The surface covered by the binder was mostly helical, drawn from two stretches of the target's sequence and their adjoining loops, and it mixed aromatic and aliphatic side chains with polar and basic ones. The target was a Nif11 domain-containing protein from Bacteroidota, possibly a single domain of it. All structures and outcomes here were computed, and none was measured in an experiment.

Target sequence: MAIDKAITFVKRATSESDFRKACYRAPSRESLLEEKGFTEVEFDDAINMQLVKCQTYEQAEVYQQIRMWFLSL

The binder was an antibody Fv, with this starting sequence: VH: QVQLQQSGPRLVRPSQTLSLTCAISGDSISRVFITWSWIRQSPSRGLEWLGRTIFFLGGDNDYAVSVKSRITVNPDTSRNQFTLQLNSVTPEDTALYYCARGPDKLPGFGLAYWGQGTLVTVSS VL: QSALTQPASVSGSPGQSITISCTGTSSDAGRFNLVSWYQQHPDKAPKVLLYDVSNRASGVSSRFSGSKSGNTASLTISGLQAEDQADYHCSSLDFGFRLVFGGGTKLTVL

This is the structural model for those sequences.
């Protein structure tokens, strides 16, 4: 259930720049996680689920950069 | 080594569009999460960030409030460059224009590499 | 609207340390640790010295250091040298995700 929210977050963060920008306005990564309703473990699981599906280095690099972006929040 | 080479006209008449190009060597405009910005500098206003693009799936552009209605920043992957278009210029737009690239590290909002600058005069 | 305030000028003698301040608001410099500093010699493009408050860019001397307290970031140059005579600019991200600059500080080395 919460993993589905994390997957949705990863997909939106990958494709929607306004979505990524809105995340910076949260006071902390902890408060963003509470707002979105998933945990850091579920975020990491969602990223790994996308990485397993990648067929090219360029695809995988996108998700690695999303992970790095999330950790910078 | 990353290098940014600017080109474009140095004289533009009022009400016309200012167009500048920033060509990239030693890197790719297509790199994920790298920011590509335009900045200008004048004696009266100092350094003024105008806008940026981030090449990413779907793209992302942010513009300074002061120019938001008149500015476009576009990547051009086929020529490995990005452009500035500033519409409806006035003499207040006279400045030394720079392009710049963000650092390799996220979140990437610094201006790590700068072009050589192009002095643009807006005059009749 | 956020504006970053820098002193118009500072001066020092060779070997001294000097500090240049950059004051913003709780919505920009006070909110984010994303302050950068640039050195600009006459007729040259700015060159990044520090990003993210205190991280020196590649090739920048350890004589340059940065800090931030509350809404104010500081650039410190120790062991001042003649070559340090230049304009210094700070920048920060504002709450709207836009970059804003300070007015610049002219450093004179006497």

Residues were numbered sequentially along each chain, not by an antibody scheme. The starting design, which could not be placed reliably on the target, served as the first running best.

Trial 1 changed heavy-chain phenylalanine 33 to threonine and heavy-chain proline 107 to leucine, and the pair was predicted to be harmful. Neither this variant nor the starting design had a dependable position on the target, so no contacts could explain the difference.

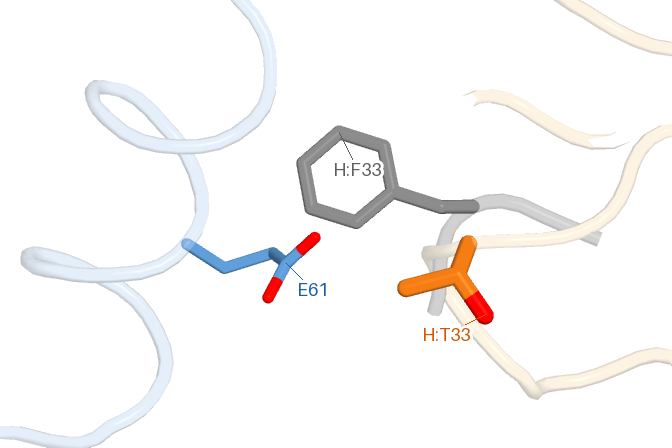
Heavy-chain phenylalanine 33 to threonine with target Glu61, showing the old side chain in gray, the new one in orange and the target in blue. In every panel, a dashed line is a polar contact in that particular model; the text counts only contacts that most of the models share.

In trial 2, heavy-chain glycine 108 to asparagine and light-chain leucine 34 to tyrosine gave a better predicted binder. A well-defined complex emerged, in which light-chain Tyr34 lay against target Tyr24 and hydrogen-bonded to its backbone, something a leucine side chain cannot do. Heavy-chain Asn108 had no consistent partner. The tyrosine was thus the likelier cause, though it was not isolated, and both mutations were carried forward.

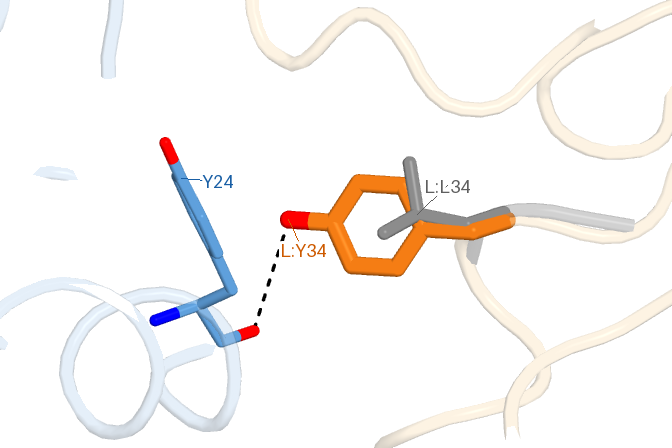
Light-chain leucine 34 to tyrosine, shown with target Tyr24.

Trial 3 paired heavy-chain phenylalanine 56 to asparagine with light-chain glycine 96 to alanine and was predicted to destabilize the complex. Heavy-chain Phe56 had rested against target Arg20, Gln65 and Trp69, whereas light-chain Gly96 had only grazed target Lys21. The variant's placement was uncertain. A small amide probably could not replace the ring, but the alanine may have contributed.

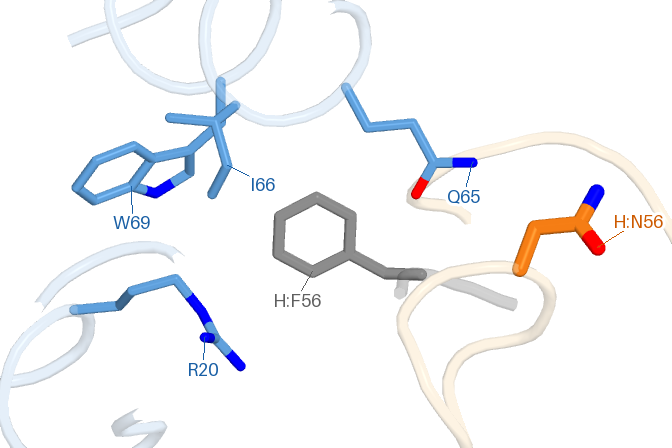
Heavy-chain phenylalanine 56 to asparagine, with target Arg20, Gln65, Ile66 and Trp69.

Heavy-chain phenylalanine 56 to histidine, made alone in trial 4, was predicted to be deleterious. The binder no longer settled into a clear orientation. Histidine is aromatic but smaller and more polar, which suggested that the site formed by target Arg20, Gln65 and Trp69 needed a hydrophobic ring.

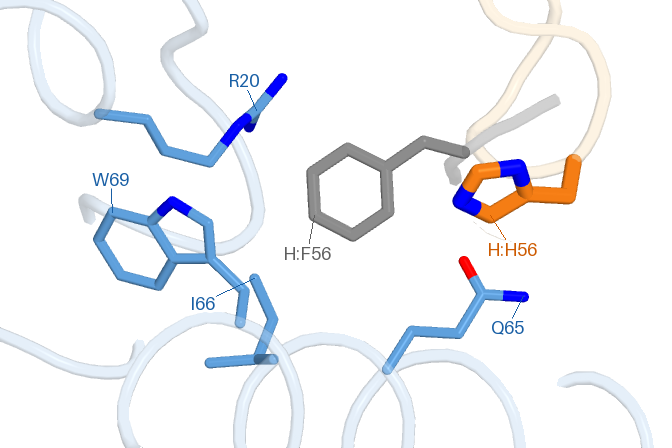
Heavy-chain phenylalanine 56 to histidine, with target Arg20, Gln65, Ile66 and Trp69.

Trial 5, heavy-chain valine 32 to isoleucine with heavy-chain leucine 57 to tyrosine, produced a poorer predicted binder. Heavy-chain Val32 had touched target Gln65, while heavy-chain Leu57 had nestled against target Val62 and Ile66 and made a backbone hydrogen bond to Gln65. No reliable complex remained. Both replacements added bulk, so crowding at either position was plausible.

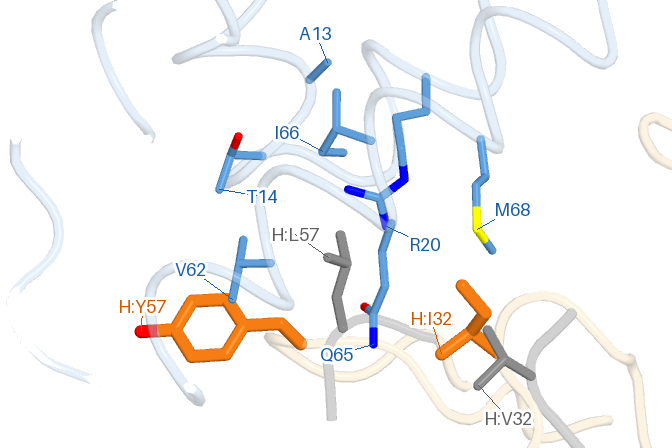
Heavy-chain leucine 57 to tyrosine and valine 32 to isoleucine, with target residues including Val62, Gln65 and Ile66.

Heavy-chain phenylalanine 56 to glutamine and heavy-chain leucine 106 to asparagine, combined in trial 6, were predicted to be harmful. Polar amides replaced both the ring beside target Trp69 and the leucine that had leaned on target Ser72, and the binding geometry became unclear. Lost hydrophobic packing was a reasonable explanation, consistent with the earlier mutations at heavy-chain position 56.

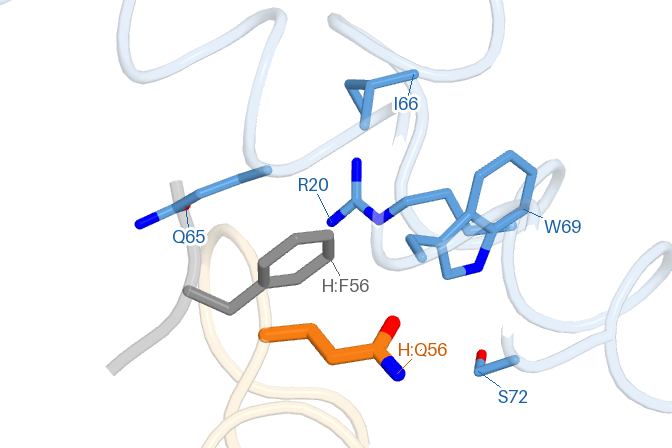
Heavy-chain phenylalanine 56 to glutamine, with target Arg20, Gln65, Ile66, Trp69 and Ser72.

Trial 7 introduced heavy-chain valine 32 to serine and heavy-chain proline 107 to methionine, a combination predicted to destabilize the complex. The valine had contacted target Gln65 and the proline target Tyr24, but the variant could not be positioned with confidence. Serine offers less nonpolar surface, and methionine lacks proline's restraint on the backbone, so either might have mattered.

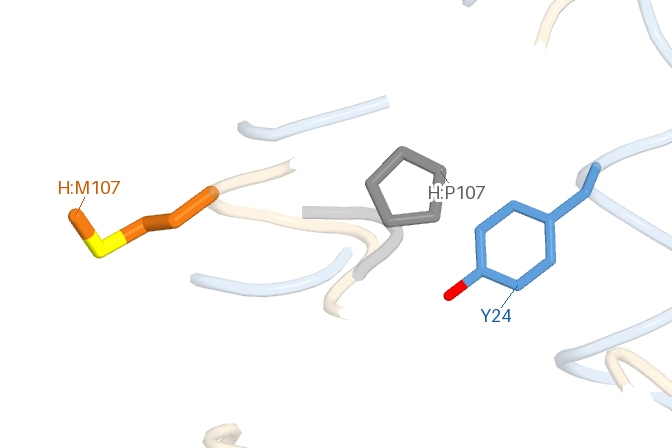
Heavy-chain proline 107 to methionine, shown with target Tyr24.

In trial 8, heavy-chain glycine 59 to tryptophan and light-chain phenylalanine 97 to tyrosine were predicted to be beneficial. The contacts did not explain why. Heavy-chain Trp59, like the glycine, found no lasting partner, and light-chain Tyr97 kept the packing against target Lys21 and Tyr24 but not Arg25. Heavy-chain Asp60 also lost a hydrogen bond to target Ser17 and a salt bridge with target Arg20. Both mutations joined the running best.

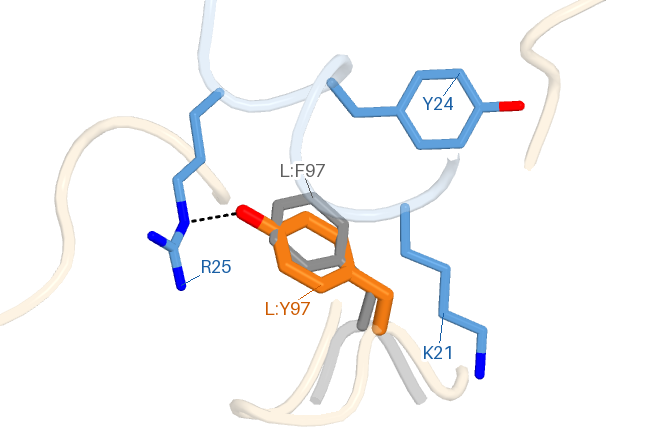
Light-chain phenylalanine 97 to tyrosine, with target Lys21, Tyr24 and Arg25.

Trial 9 changed heavy-chain phenylalanine 33 to aspartate and heavy-chain phenylalanine 56 to tyrosine, yielding a far poorer predicted binder. Heavy-chain Phe33 had covered target Gln65 and Met68, and heavy-chain Phe56 had met target Arg20, Gln65 and Trp69. The variant had no trustworthy placement. Burying a charge or a hydroxyl without a partner is costly, and either mutation could have incurred that cost.

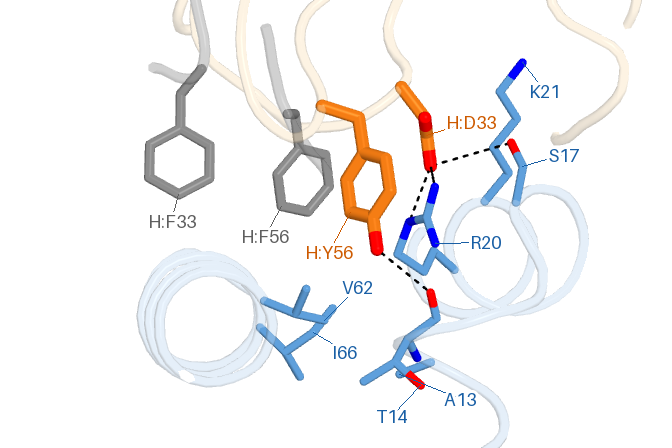
Heavy-chain phenylalanine 56 to tyrosine and phenylalanine 33 to aspartate, with target residues including Arg20, Val62 and Ile66.

Light-chain asparagine 33 to phenylalanine and light-chain tyrosine 34 to valine, in trial 10, were predicted to be deleterious. The asparagine had only brushed target Ala26 and Pro27, while the tyrosine had held target Tyr24 through packing and a hydrogen bond. Neither new residue engaged the target steadily, and the binder shifted. Valine was probably too short to reach Tyr24.

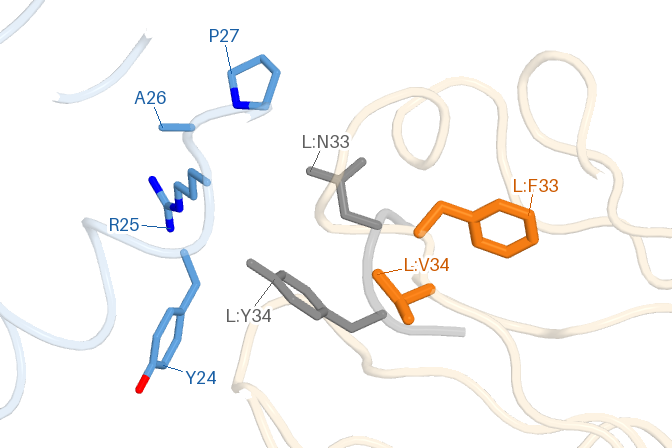
Light-chain tyrosine 34 to valine and asparagine 33 to phenylalanine, with target Tyr24, Arg25, Ala26 and Pro27.

Trial 11 made light-chain asparagine 33 to phenylalanine alone, and it was predicted to be neutral. The ring settled against target Pro27 without evident benefit, and the mutation was not kept. By comparison, this pointed to the loss of light-chain Tyr34 as the main problem in trial 10.

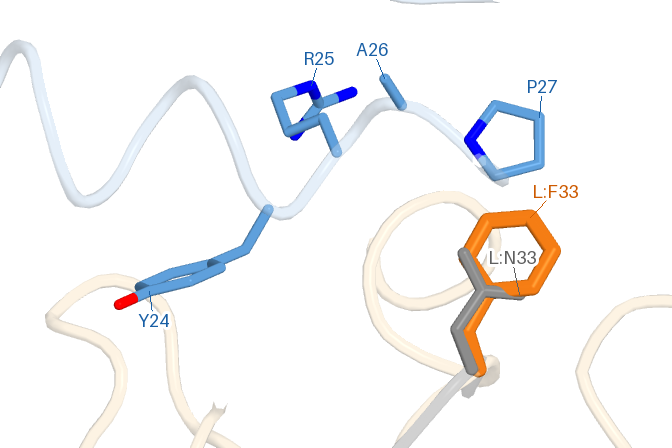
Light-chain asparagine 33 to phenylalanine, with target Tyr24, Arg25, Ala26 and Pro27.

Heavy-chain phenylalanine 33 to tyrosine was predicted to be harmful in trial 12. The ring stayed on target Met68 but left Gln65, which heavy-chain Leu57 now packed against, and light-chain Tyr97 picked up target Arg25. Target Lys21 lost its hydrogen bond to the backbone of light-chain Gly96, along with an unfavorable closeness to light-chain Arg98. These changes were mixed, but the added hydroxyl seemed to suit the site poorly.

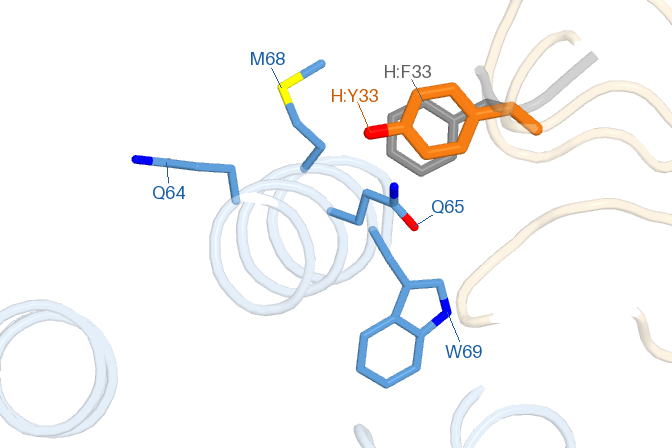
Heavy-chain phenylalanine 33 to tyrosine, with target Gln64, Gln65, Met68 and Trp69.

Trial 13 combined heavy-chain phenylalanine 56 to histidine with light-chain tyrosine 34 to phenylalanine and was predicted to destabilize the complex severely. No dependable arrangement was found. The histidine alone had done less damage in trial 4, so removing the hydroxyl that could bond to the backbone of target Tyr24 may have added to the loss, although the running best had changed in between.

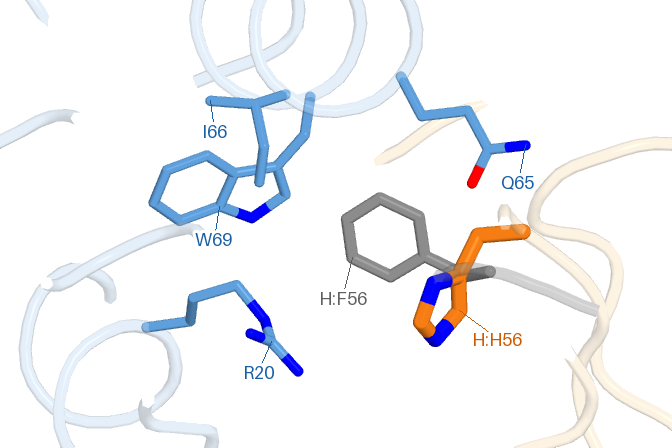
Heavy-chain phenylalanine 56 to histidine, shown with target Arg20, Gln65, Ile66 and Trp69.

In trial 14, heavy-chain phenylalanine 33 to leucine was predicted to be helpful. Leucine kept the contact with target Met68 and exchanged Gln65 for Trp69. Heavy-chain Val32 also reached target Met68, while heavy-chain Leu57 parted from target Arg20. A compact, branched hydrophobe apparently fitted this nonpolar patch better than either aromatic ring, and the mutation was carried forward.

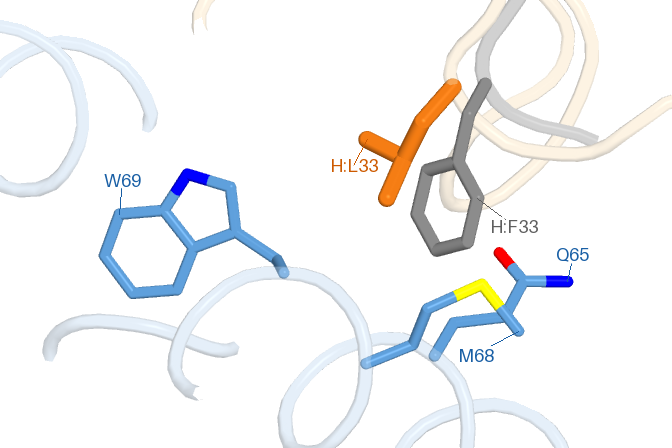
Heavy-chain phenylalanine 33 to leucine, with target Gln65, Met68 and Trp69.

Trial 15, heavy-chain leucine 33 to methionine with heavy-chain phenylalanine 109 to methionine, gave a much poorer predicted binder. Heavy-chain Met33 still met target Met68 and Trp69, but heavy-chain Met109 lost the ring's hold on target Tyr24. The binder moved, and heavy-chain Pro107 and light-chain Tyr34 also let go of Tyr24. New contacts from heavy-chain Lys105 to that tyrosine and from heavy-chain Leu57 to target Gln65 did not compensate. The pattern implicated position 109 without isolating it.

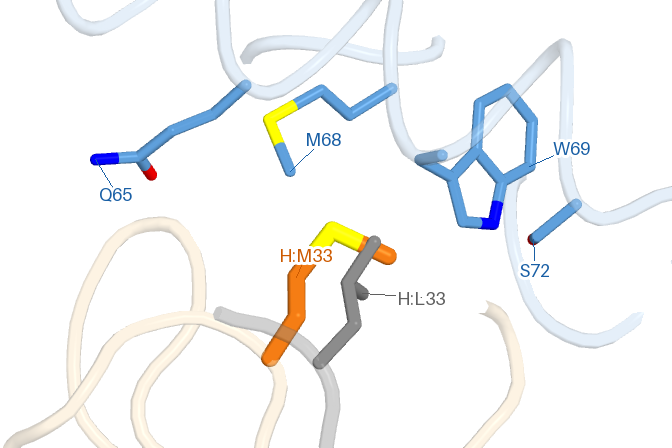
Heavy-chain leucine 33 to methionine, with target Gln65, Met68, Trp69 and Ser72.

Heavy-chain leucine 57 to glutamate, the sole mutation of trial 16, was predicted to be strongly deleterious. The leucine had sat on target Val62 and Ile66, with its backbone bonded to target Gln65, and without it the binder could not be placed reliably. Those aliphatic neighbors offer a carboxylate nothing in return for shedding water, which probably accounted for the result.

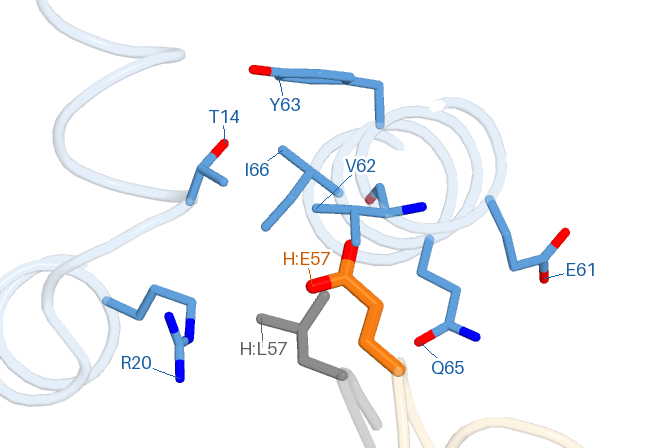
Heavy-chain leucine 57 to glutamate, with target residues including Val62, Gln65 and Ile66.

Trial 17 changed heavy-chain leucine 106 to proline, which was predicted to stabilize the complex. Packing against target Ser72 gave way to a hydrogen bond from the binder's backbone to that serine, and neighboring heavy-chain Pro107 reached target Leu73. Light-chain Gly96 lost its backbone bond to target Lys21. Consecutive prolines may have held the third heavy-chain binding loop in a shape suited to the helix end. This variant became the running best.

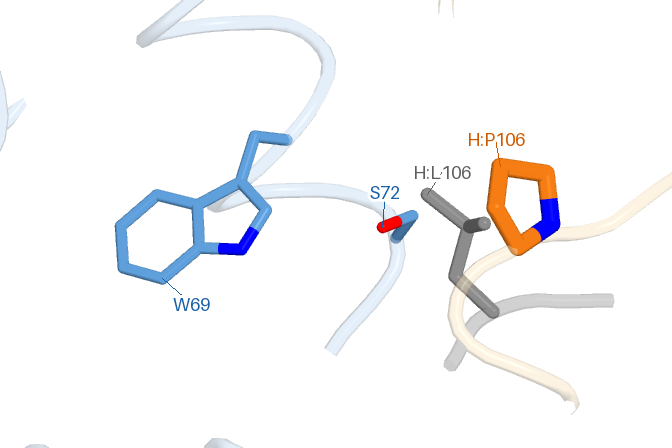
Heavy-chain leucine 106 to proline, with target Trp69 and Ser72.

In trial 18, heavy-chain proline 107 to alanine and light-chain asparagine 33 to leucine were predicted to be very harmful. The proline had spanned target Tyr24, Ser72 and Leu73, whereas alanine reached only Tyr24. Heavy-chain Pro106 lost its bond to Ser72 and heavy-chain Leu57 left target Ile66, though light-chain Tyr97 gained a bond to the backbone of target Lys21. Light-chain Leu33 gave up only glancing contacts, at a position that had tolerated phenylalanine, so the missing proline was the likelier cause.

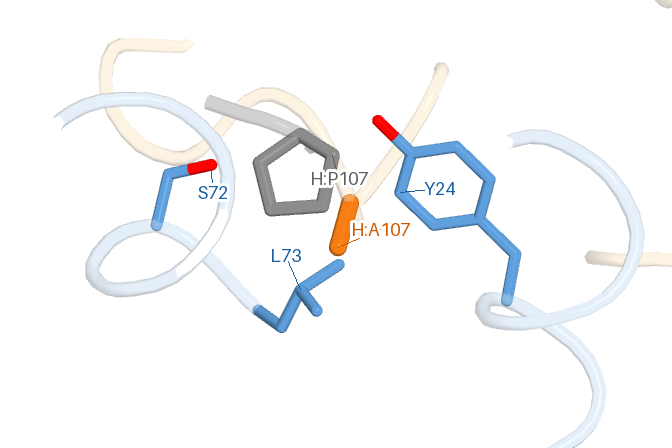
Heavy-chain proline 107 to alanine, with target Tyr24, Ser72 and Leu73.

The best design overall came from trial 17 and was a far better predicted binder than the start, with a confidently modelled interface. Its mutations had introduced heavy-chain Leu33, Trp59, Pro106 and Asn108, and light-chain Tyr34 and Tyr97.

Final sequence: VH: QVQLQQSGPRLVRPSQTLSLTCAISGDSISRVLITWSWIRQSPSRGLEWLGRTIFFLGWDNDYAVSVKSRITVNPDTSRNQFTLQLNSVTPEDTALYYCARGPDKPPNFGLAYWGQGTLVTVSS VL: QSALTQPASVSGSPGQSITISCTGTSSDAGRFNYVSWYQQHPDKAPKVLLYDVSNRASGVSSRFSGSKSGNTASLTISGLQAEDQADYHCSSLDFGYRLVFGGGTKLTVL

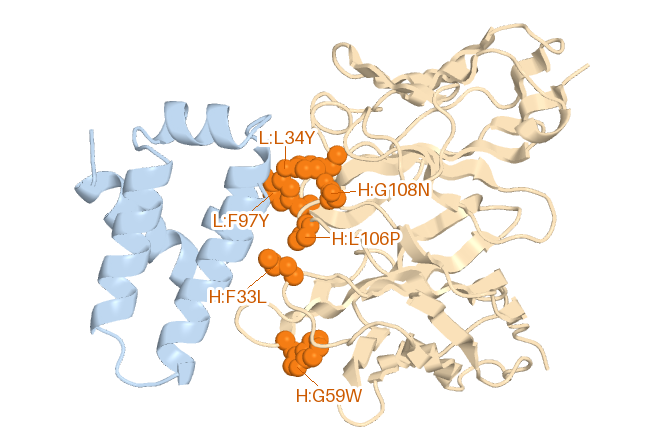
The whole final complex, with the target in pale blue, the binder in pale orange and side chains that differ from the start as orange spheres.

The predictions favored a binder that covered two patches with closely fitted, largely nonpolar side chains. Along the target helix from Val62 to Trp69, they preferred heavy-chain Phe56 against target Gln65, Trp69 and nearby Arg20, and heavy-chain Leu57 on target Val62 and Ile66 with its backbone bonded to Gln65. Compact aliphatic residues, heavy-chain Val32 and Leu33, suited the area around target Met68.

At target Tyr24 they favored a cluster of rings: heavy-chain Pro107 and Phe109 with light-chain Tyr34 and Tyr97. In the final model Tyr97 also hydrogen-bonded to target Arg25, while Tyr34 kept its packing but not its earlier hydrogen bond. Heavy-chain Pro106 and Pro107 tied this cluster to target Ser72 and Leu73. Heavy-chain Trp59 and Asn108 were never changed alone, so their value remained unknown, and extra packing from light-chain position 33 brought no predicted gain.

The predictions most clearly disfavored a negative charge at heavy-chain position 57, a more polar residue at heavy-chain position 56 and tyrosine at heavy-chain position 33. Less directly, since the evidence came from paired mutations, they also argued against replacing the rings around target Tyr24 with smaller or more flexible side chains.